# Nanobody substitutions against the penicillinase repressor

Target, the penicillinase repressor: MRALGDLESTIMDRMWSYRRPASVRDVVKDLQRDREIAYTTVMTVMDKLHKKGLLKRYPQGKAYIYEIVITKEAFTAQQMREALARSDNQAATLVHFLERLNPEESAALEAALGVFPPRGNRS

Starting nanobody, numbered sequentially like the target: QVQLVESGGGLVQTGGSLRLSCAASGRTSGIQEYGWFRQAPGKEREFVSSILLSSGKTFYANSVKGRFTISRDNAKNTVYLQMNSLKAEDTAVYYCAAFDDDDDSDSYGWDGLYWGQGTQVTVSS

Structure prediction before any mutation:
Amino acid sequence: MRALGDLESTIMDRMWSYRRPASVRDVVKDLQRDREIAYTTVMTVMDKLHKKGLLKRYPQGKAYIYEIVITKEAFTAQQMREALARSDNQAATLVHFLERLNPEESAALEAALGVFPPRGNRS
Amino acid sequence: QVQLVESGGGLVQTGGSLRLSCAASGRTSGIQEYGWFRQAPGKEREFVSSILLSSGKTFYANSVKGRFTISRDNAKNTVYLQMNSLKAEDTAVYYCAAFDDDDDSDSYGWDGLYWGQGTQVTVSS
């Protein structure tokens, strides 16, 4: 199970945007600009994210600093694969997905297929 | 520089109630938050509840919501945890914690937390 709760998602989005190690204090100070949140709540959630393998941590004095393990794009791709795997008919699921792409998404898909062409290229 | 002393633990039957207290002393003027954690034998310490001093906003672990209530007495620097409808799985040592965001904390990562010694809560079935 890799689904994230609301606060877990919020913290991961901040960690992905930092692109640097961060302490619980760093995350708390960042989140407190926009919301009222407890230090112990952020600490607990960052520990849970570490146990889930989404953050790694290193001791620094009496505290830990945390870093992301995988990129947001890699995590998102994993979530997409898991959603597709739940389908009884993956081809039909993909057709419905493709029907709803906006132009930017369609262009991104086309570019990605240029790097990883579909198997069975006959022409 | 902050000392936390828990009290109010003890033995109680399933369905019973206990009230824990945490008295803070020392340089308490910088404390921003108090919290309760617990640790059962063979398990990691887990979050129970916390309260922000600025607004009084409270937070609870899902396992205790509706049964436990955190509160504080500003005049006495004391935090309480009212525990109702106790279950065997609530058996643990309960720790008080206080968070103080000290300006000096960014050199070699003291995390700003002070911990009490703990008080035992045992819920017998």

All structures here were computer models, and their effects on binding were predicted rather than measured.

## S54G/L113V

This candidate was predicted to bind about as well as the starting design, which remained the incumbent. In CDR2, S54 had only grazed target E36. In CDR3, L113 had rested against target Y39 and M43, and the shorter valine reached neither. Binder F99 picked up target T40 and M43, perhaps compensating.

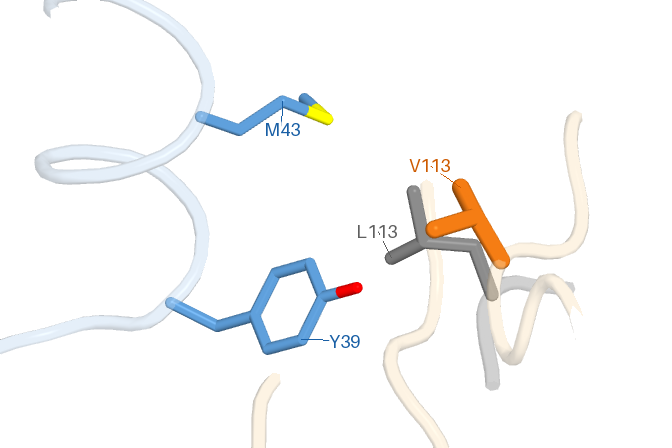
L113V beside target Y39 and M43, with the old side chain gray, the new one orange and target residues blue. Dashes in these pictures mark polar contacts in a single prediction; only those that persist from model to model count as bonds in the text.

## S50T/L52W/F59N/Y108N

These substitutions were predicted to impair binding and were dropped. In CDR2, S50 had hydrogen-bonded to target T40, while L52 and F59 covered target E36 to A38. CDR3's Y108 had been peripheral. No reliable pose emerged, so crowding by tryptophan and loss of the phenylalanine ring were only possible explanations.

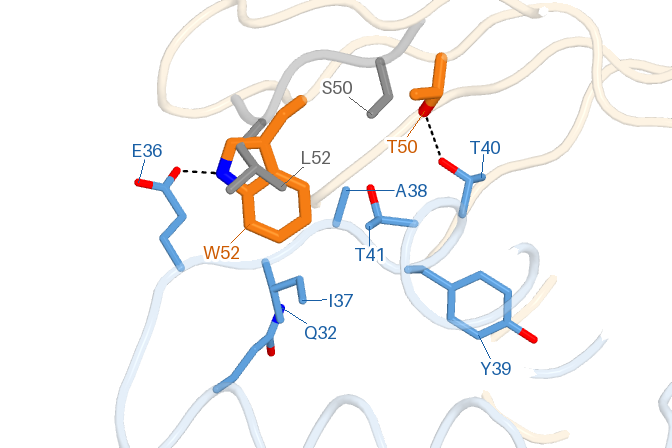
L52W and S50T near target E36, I37, A38 and T40.

## L52Y/S55K/F99V/G109M

This candidate was also predicted to bind worse. The incumbent's L52 and S55 had engaged target E36, F99 had leaned on target Y39, and G109 had paired backbones with target A63. The new complex could not be modelled with confidence, leaving the cause unresolved.

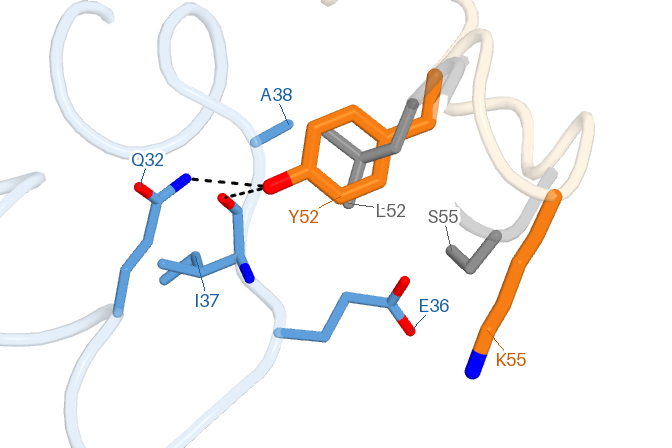
L52Y and S55K near target E36, I37 and A38.

## S50V/L113E

The pair was predicted to be harmless but no improvement, so the incumbent stayed. V50 replaced a hydrogen bond to target T40 with nonpolar contact. E113 gave up target M43 but hydrogen-bonded to Y39 and touched A63. The pose shifted, and binder L52 and S55 lost target E36, suggesting that gains and losses balanced.

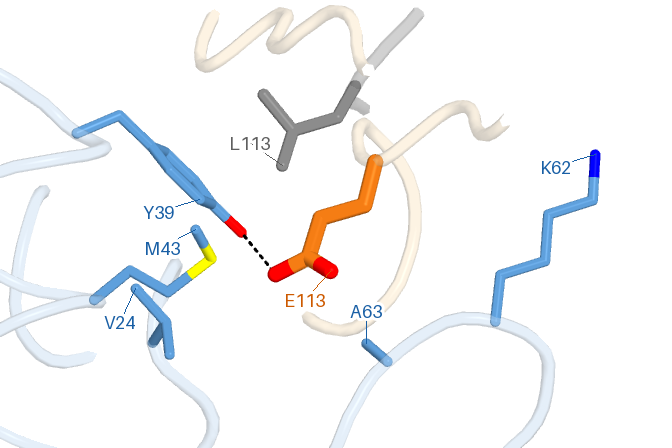
L113E among target Y39, M43 and A63.

## F99Y

This single substitution was predicted to improve binding and gave a new incumbent. The CDR3 ring kept its contact with target Y39 and now reached V28, while binder Y108 settled against target Q60. Tyrosine adds only a hydroxyl, which probably extended the ring's reach without sacrificing aromatic packing.

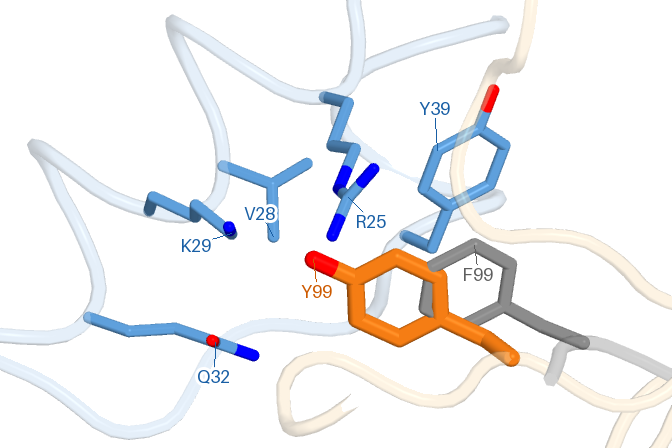
F99Y beside target V28 and Y39.

## E33D

No real change in binding was predicted, and the substitution was set aside. In CDR1, E33 had hydrogen-bonded to the backbone of target Y39 and T40 and to the T40 side chain. The shorter aspartate kept these bonds except the one to T40's backbone, and binder S50 switched from target T40 to T41. Either acid apparently suited the site.

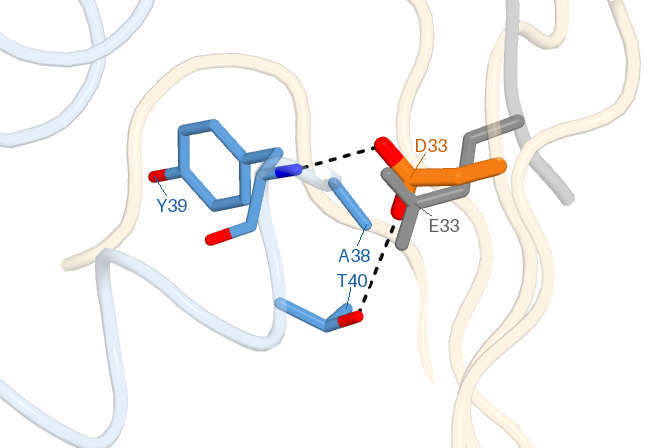
E33D against target A38, Y39 and T40.

## Y108D

This candidate was predicted to bind much like the incumbent, which was retained. Y108 had lain against target Q60, whereas aspartate only brushed G61. The ring's contact with this target loop therefore seemed dispensable.

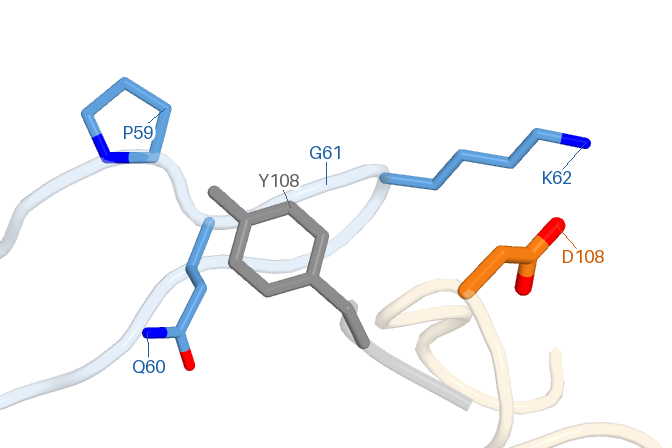
Y108D near target Q60 and G61.

## E33Y

A large loss of binding was predicted, and no dependable pose was found. The glutamate had accepted hydrogen bonds at target Y39 and T40, where backbone NH groups plausibly favor a carboxylate. A bulky, neutral ring probably could not take its place.

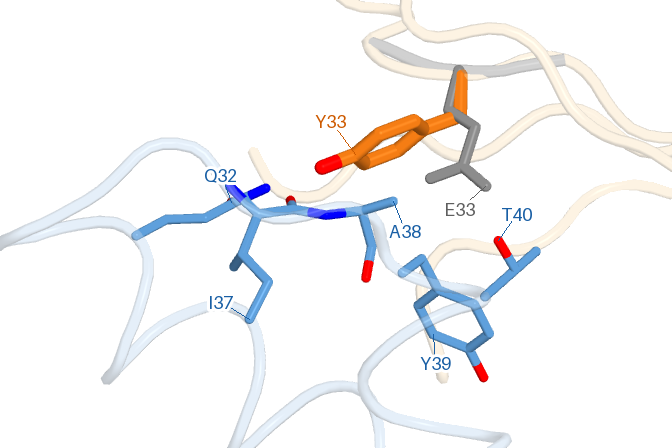
E33Y, laid onto the earlier design's pose, beside target A38, Y39 and T40.

## Q32G/S54A

These substitutions were predicted to be neutral and were not kept. Binder Q32, in CDR1, had scarcely met the target's own Q32, and S54 had hydrogen-bonded to target E36 in this incumbent. Neither replacement held a contact. The backbone of binder D100 and D101 gained bonds to target R25 and K29, possibly offsetting the loss.

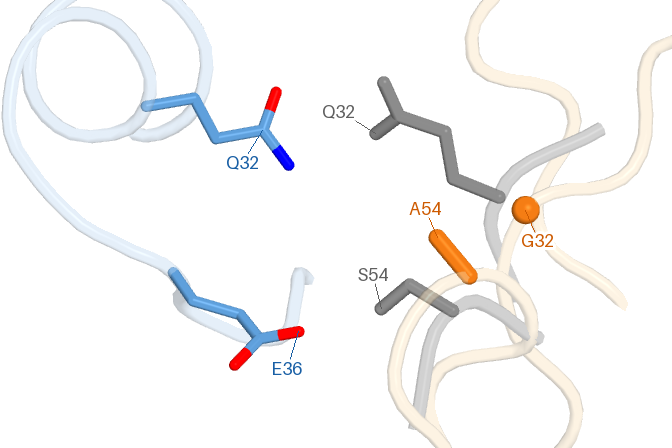
S54A and Q32G near target E36 and Q32.

## E33D/Y108V

Together these brought a predicted gain, and the candidate became the incumbent. D33 kept the hydrogen bonds to target Y39 and T40. V108 gave up target Q60, but its backbone bonded to K62. Binder S50 and F59 also reached target T41, and Y99 bonded to target R25. Because E33D alone had been neutral, valine or the combination seemed responsible; Y108V was never tried alone.

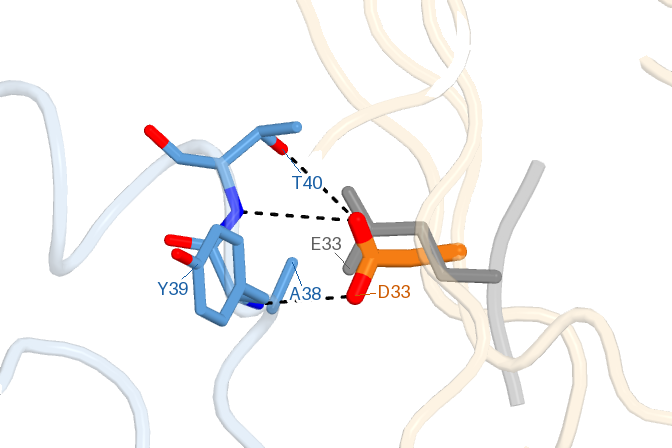
E33D at target A38, Y39 and T40.

## L52P/D103E

This candidate was predicted to bind worse and was discarded. In CDR3, the longer E103 formed a salt bridge with target R25, but binder D101 lost its bridge to target K29. P52 touched target A38 instead of E36 and I37, and binder F59 lost target I37 and A38. Proline may have distorted CDR2, costing more than the new bridge supplied.

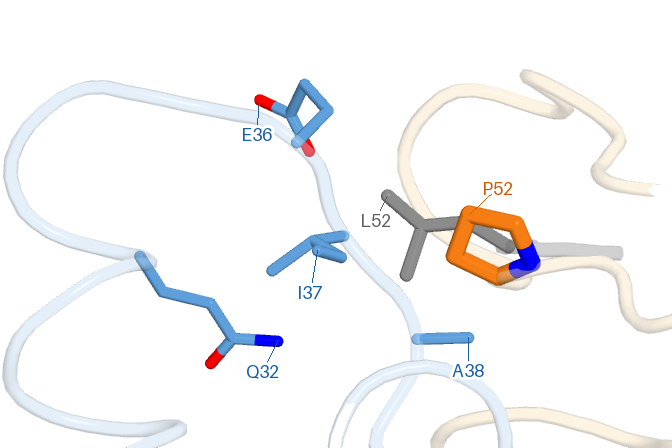
L52P near target E36, I37 and A38.

## Y34M/S105D/S107D/W110P

The set was predicted to be helpful and was carried forward as the incumbent. The contacts explained little. M34 in CDR1 and D105 and D107 in CDR3 had no lasting target partner, and P110 only skimmed target K62, where tryptophan had rested. Binder S55 gained a hydrogen bond to target E36. Proline might have stiffened CDR3, or the acids complemented nearby basic target residues, but no substitution was isolated.

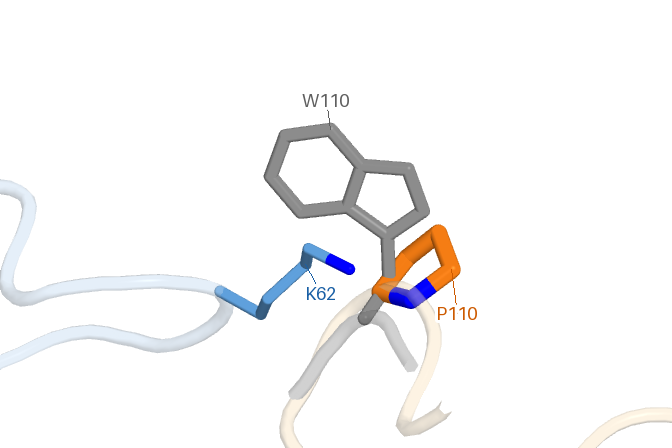
W110P beside target K62.

## L52Y/Y99V/P110E/G112Q

Binding was predicted to be far worse, with no trustworthy pose. L52 had covered target E36 to A38, and Y99 had engaged target R25 and Y39; P110 and G112 in CDR3 had made only faint contact. An earlier losing candidate also had tyrosine at 52 and valine at 99, making both suspects without separating them.

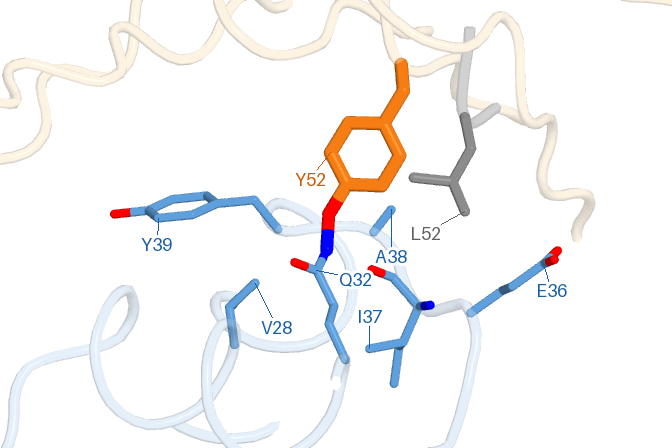
L52Y near target E36, I37 and A38.

## D33R

This substitution was predicted to be severely harmful, and the complex could not be placed confidently. Aspartate had accepted hydrogen bonds from target Y39 and T40, whereas arginine is a long, positively charged donor. As with tyrosine, the result suggested that the site needed a compact acceptor.

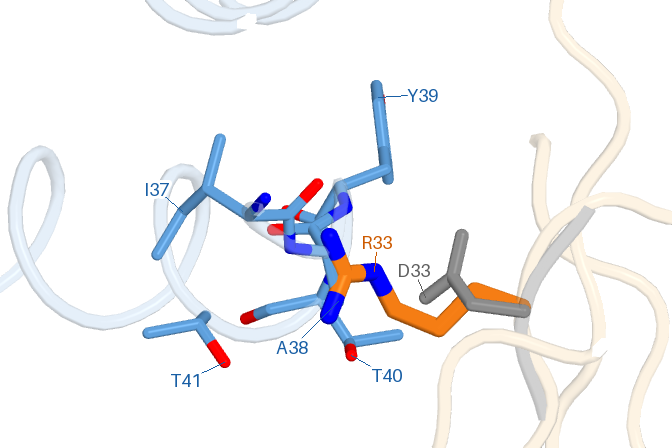
D33R, laid onto the earlier design's pose, beside target A38, Y39 and T40.

## D111A

This candidate was predicted to bind far worse. D111, in CDR3, had touched target M43 and used its backbone to bond to target Y39 and the K62 backbone. Alanine lost all of this and merely grazed target R25, while binder D33 lost its packing against target Y39. Since alanine has the same backbone groups, the aspartate side chain may have held the loop in position.

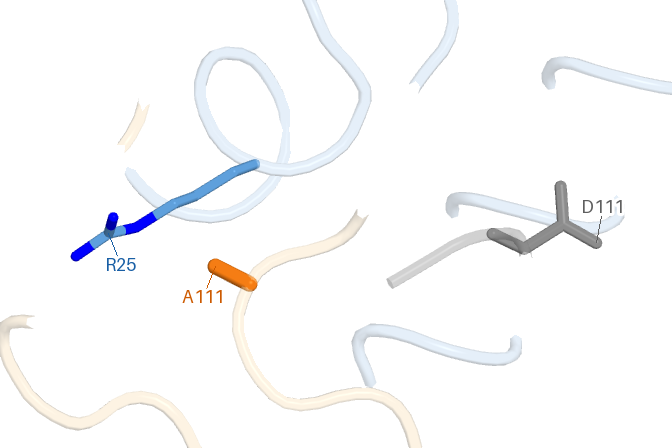
D111A near target R25, with the old binder laid onto the new pose.

## D33E/T58A/V108Y/G112L

A loss was predicted, so the incumbent stood. E33 preserved the hydrogen bonds to target Y39 and T40, and CDR2 position 58 stayed out of contact. Y108 lay against target K62 without valine's backbone bond. L112 reached target R25 and Y39, but binder D111 lost target M43 and its backbone pairing with K62. The added bulk may have displaced CDR3, though this candidate also reversed an earlier beneficial pair.

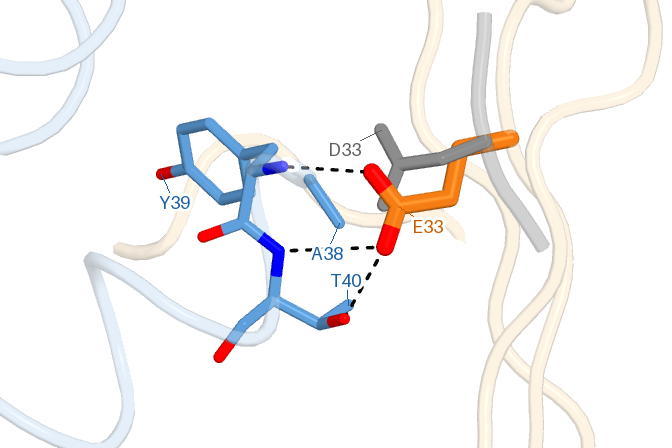
D33E against target A38, Y39 and T40.

## D33S/F59I/D103Y/D111I

These substitutions were predicted to impair binding greatly and yielded no credible pose. They removed the acids at 33 and 111, both already sensitive on their own, along with the F59 ring that had covered target I37, A38 and T41. D103 had been marginal. Losing the first two acids was a likely cause, though the effects could not be separated.

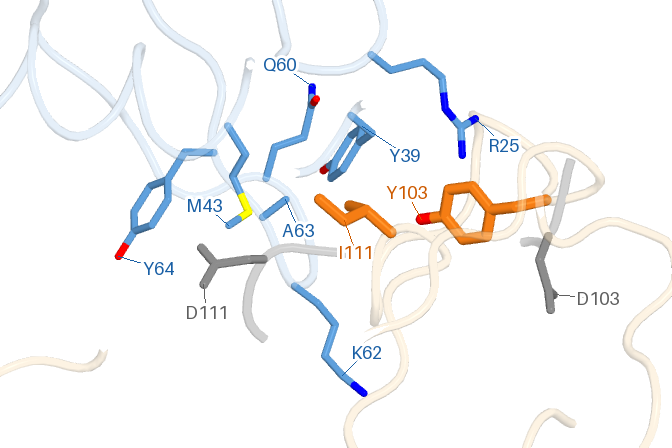
D111I and D103Y, laid onto the earlier design's pose, near target R25, Y39, M43 and K62.

## What the target wants from a binder

The best design carried E33D/Y34M/F99Y/S105D/S107D/Y108V/W110P. It was predicted to bind far better than the start, with a moderately confident interface.

Final sequence: QVQLVESGGGLVQTGGSLRLSCAASGRTSGIQDMGWFRQAPGKEREFVSSILLSSGKTFYANSVKGRFTISRDNAKNTVYLQMNSLKAEDTAVYYCAAYDDDDDDDDVGPDGLYWGQGTQVTVSS

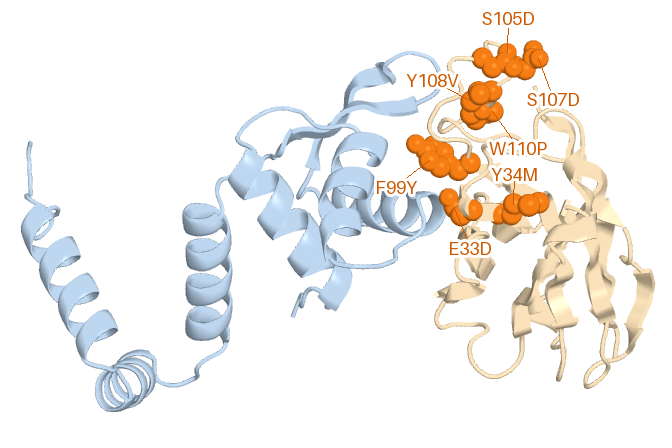
The final complex, with the target pale blue, the binder pale orange and side chains that differ from the start as orange spheres.

The predictions favored an acid at binder position 33, bonding to target Y39 and T40, and aspartate at 111, whose backbone bonded to target Y39 and K62. They preferred tyrosine to phenylalanine at 99, beside target Y39 and R25. Valine at 108 and proline at 110 were favored only within combinations.

In the models, hydrophobic binder L52 and F59 covered target E36 to A38, and the small hydroxyl of S50 served target T40 and T41. Binder F37 and L113 lay against target M43, although 113 tolerated change. Binder D101 paired with target R25 and K29, and framework E44 with target K51; neither was varied.

The predictions argued most clearly against tyrosine or arginine at 33 and alanine at 111. With less certainty, since these came in groups, they disfavored aromatics or proline at 52, valine at 99, loss of the ring at 59, and larger residues replacing the glycines at 109 and 112.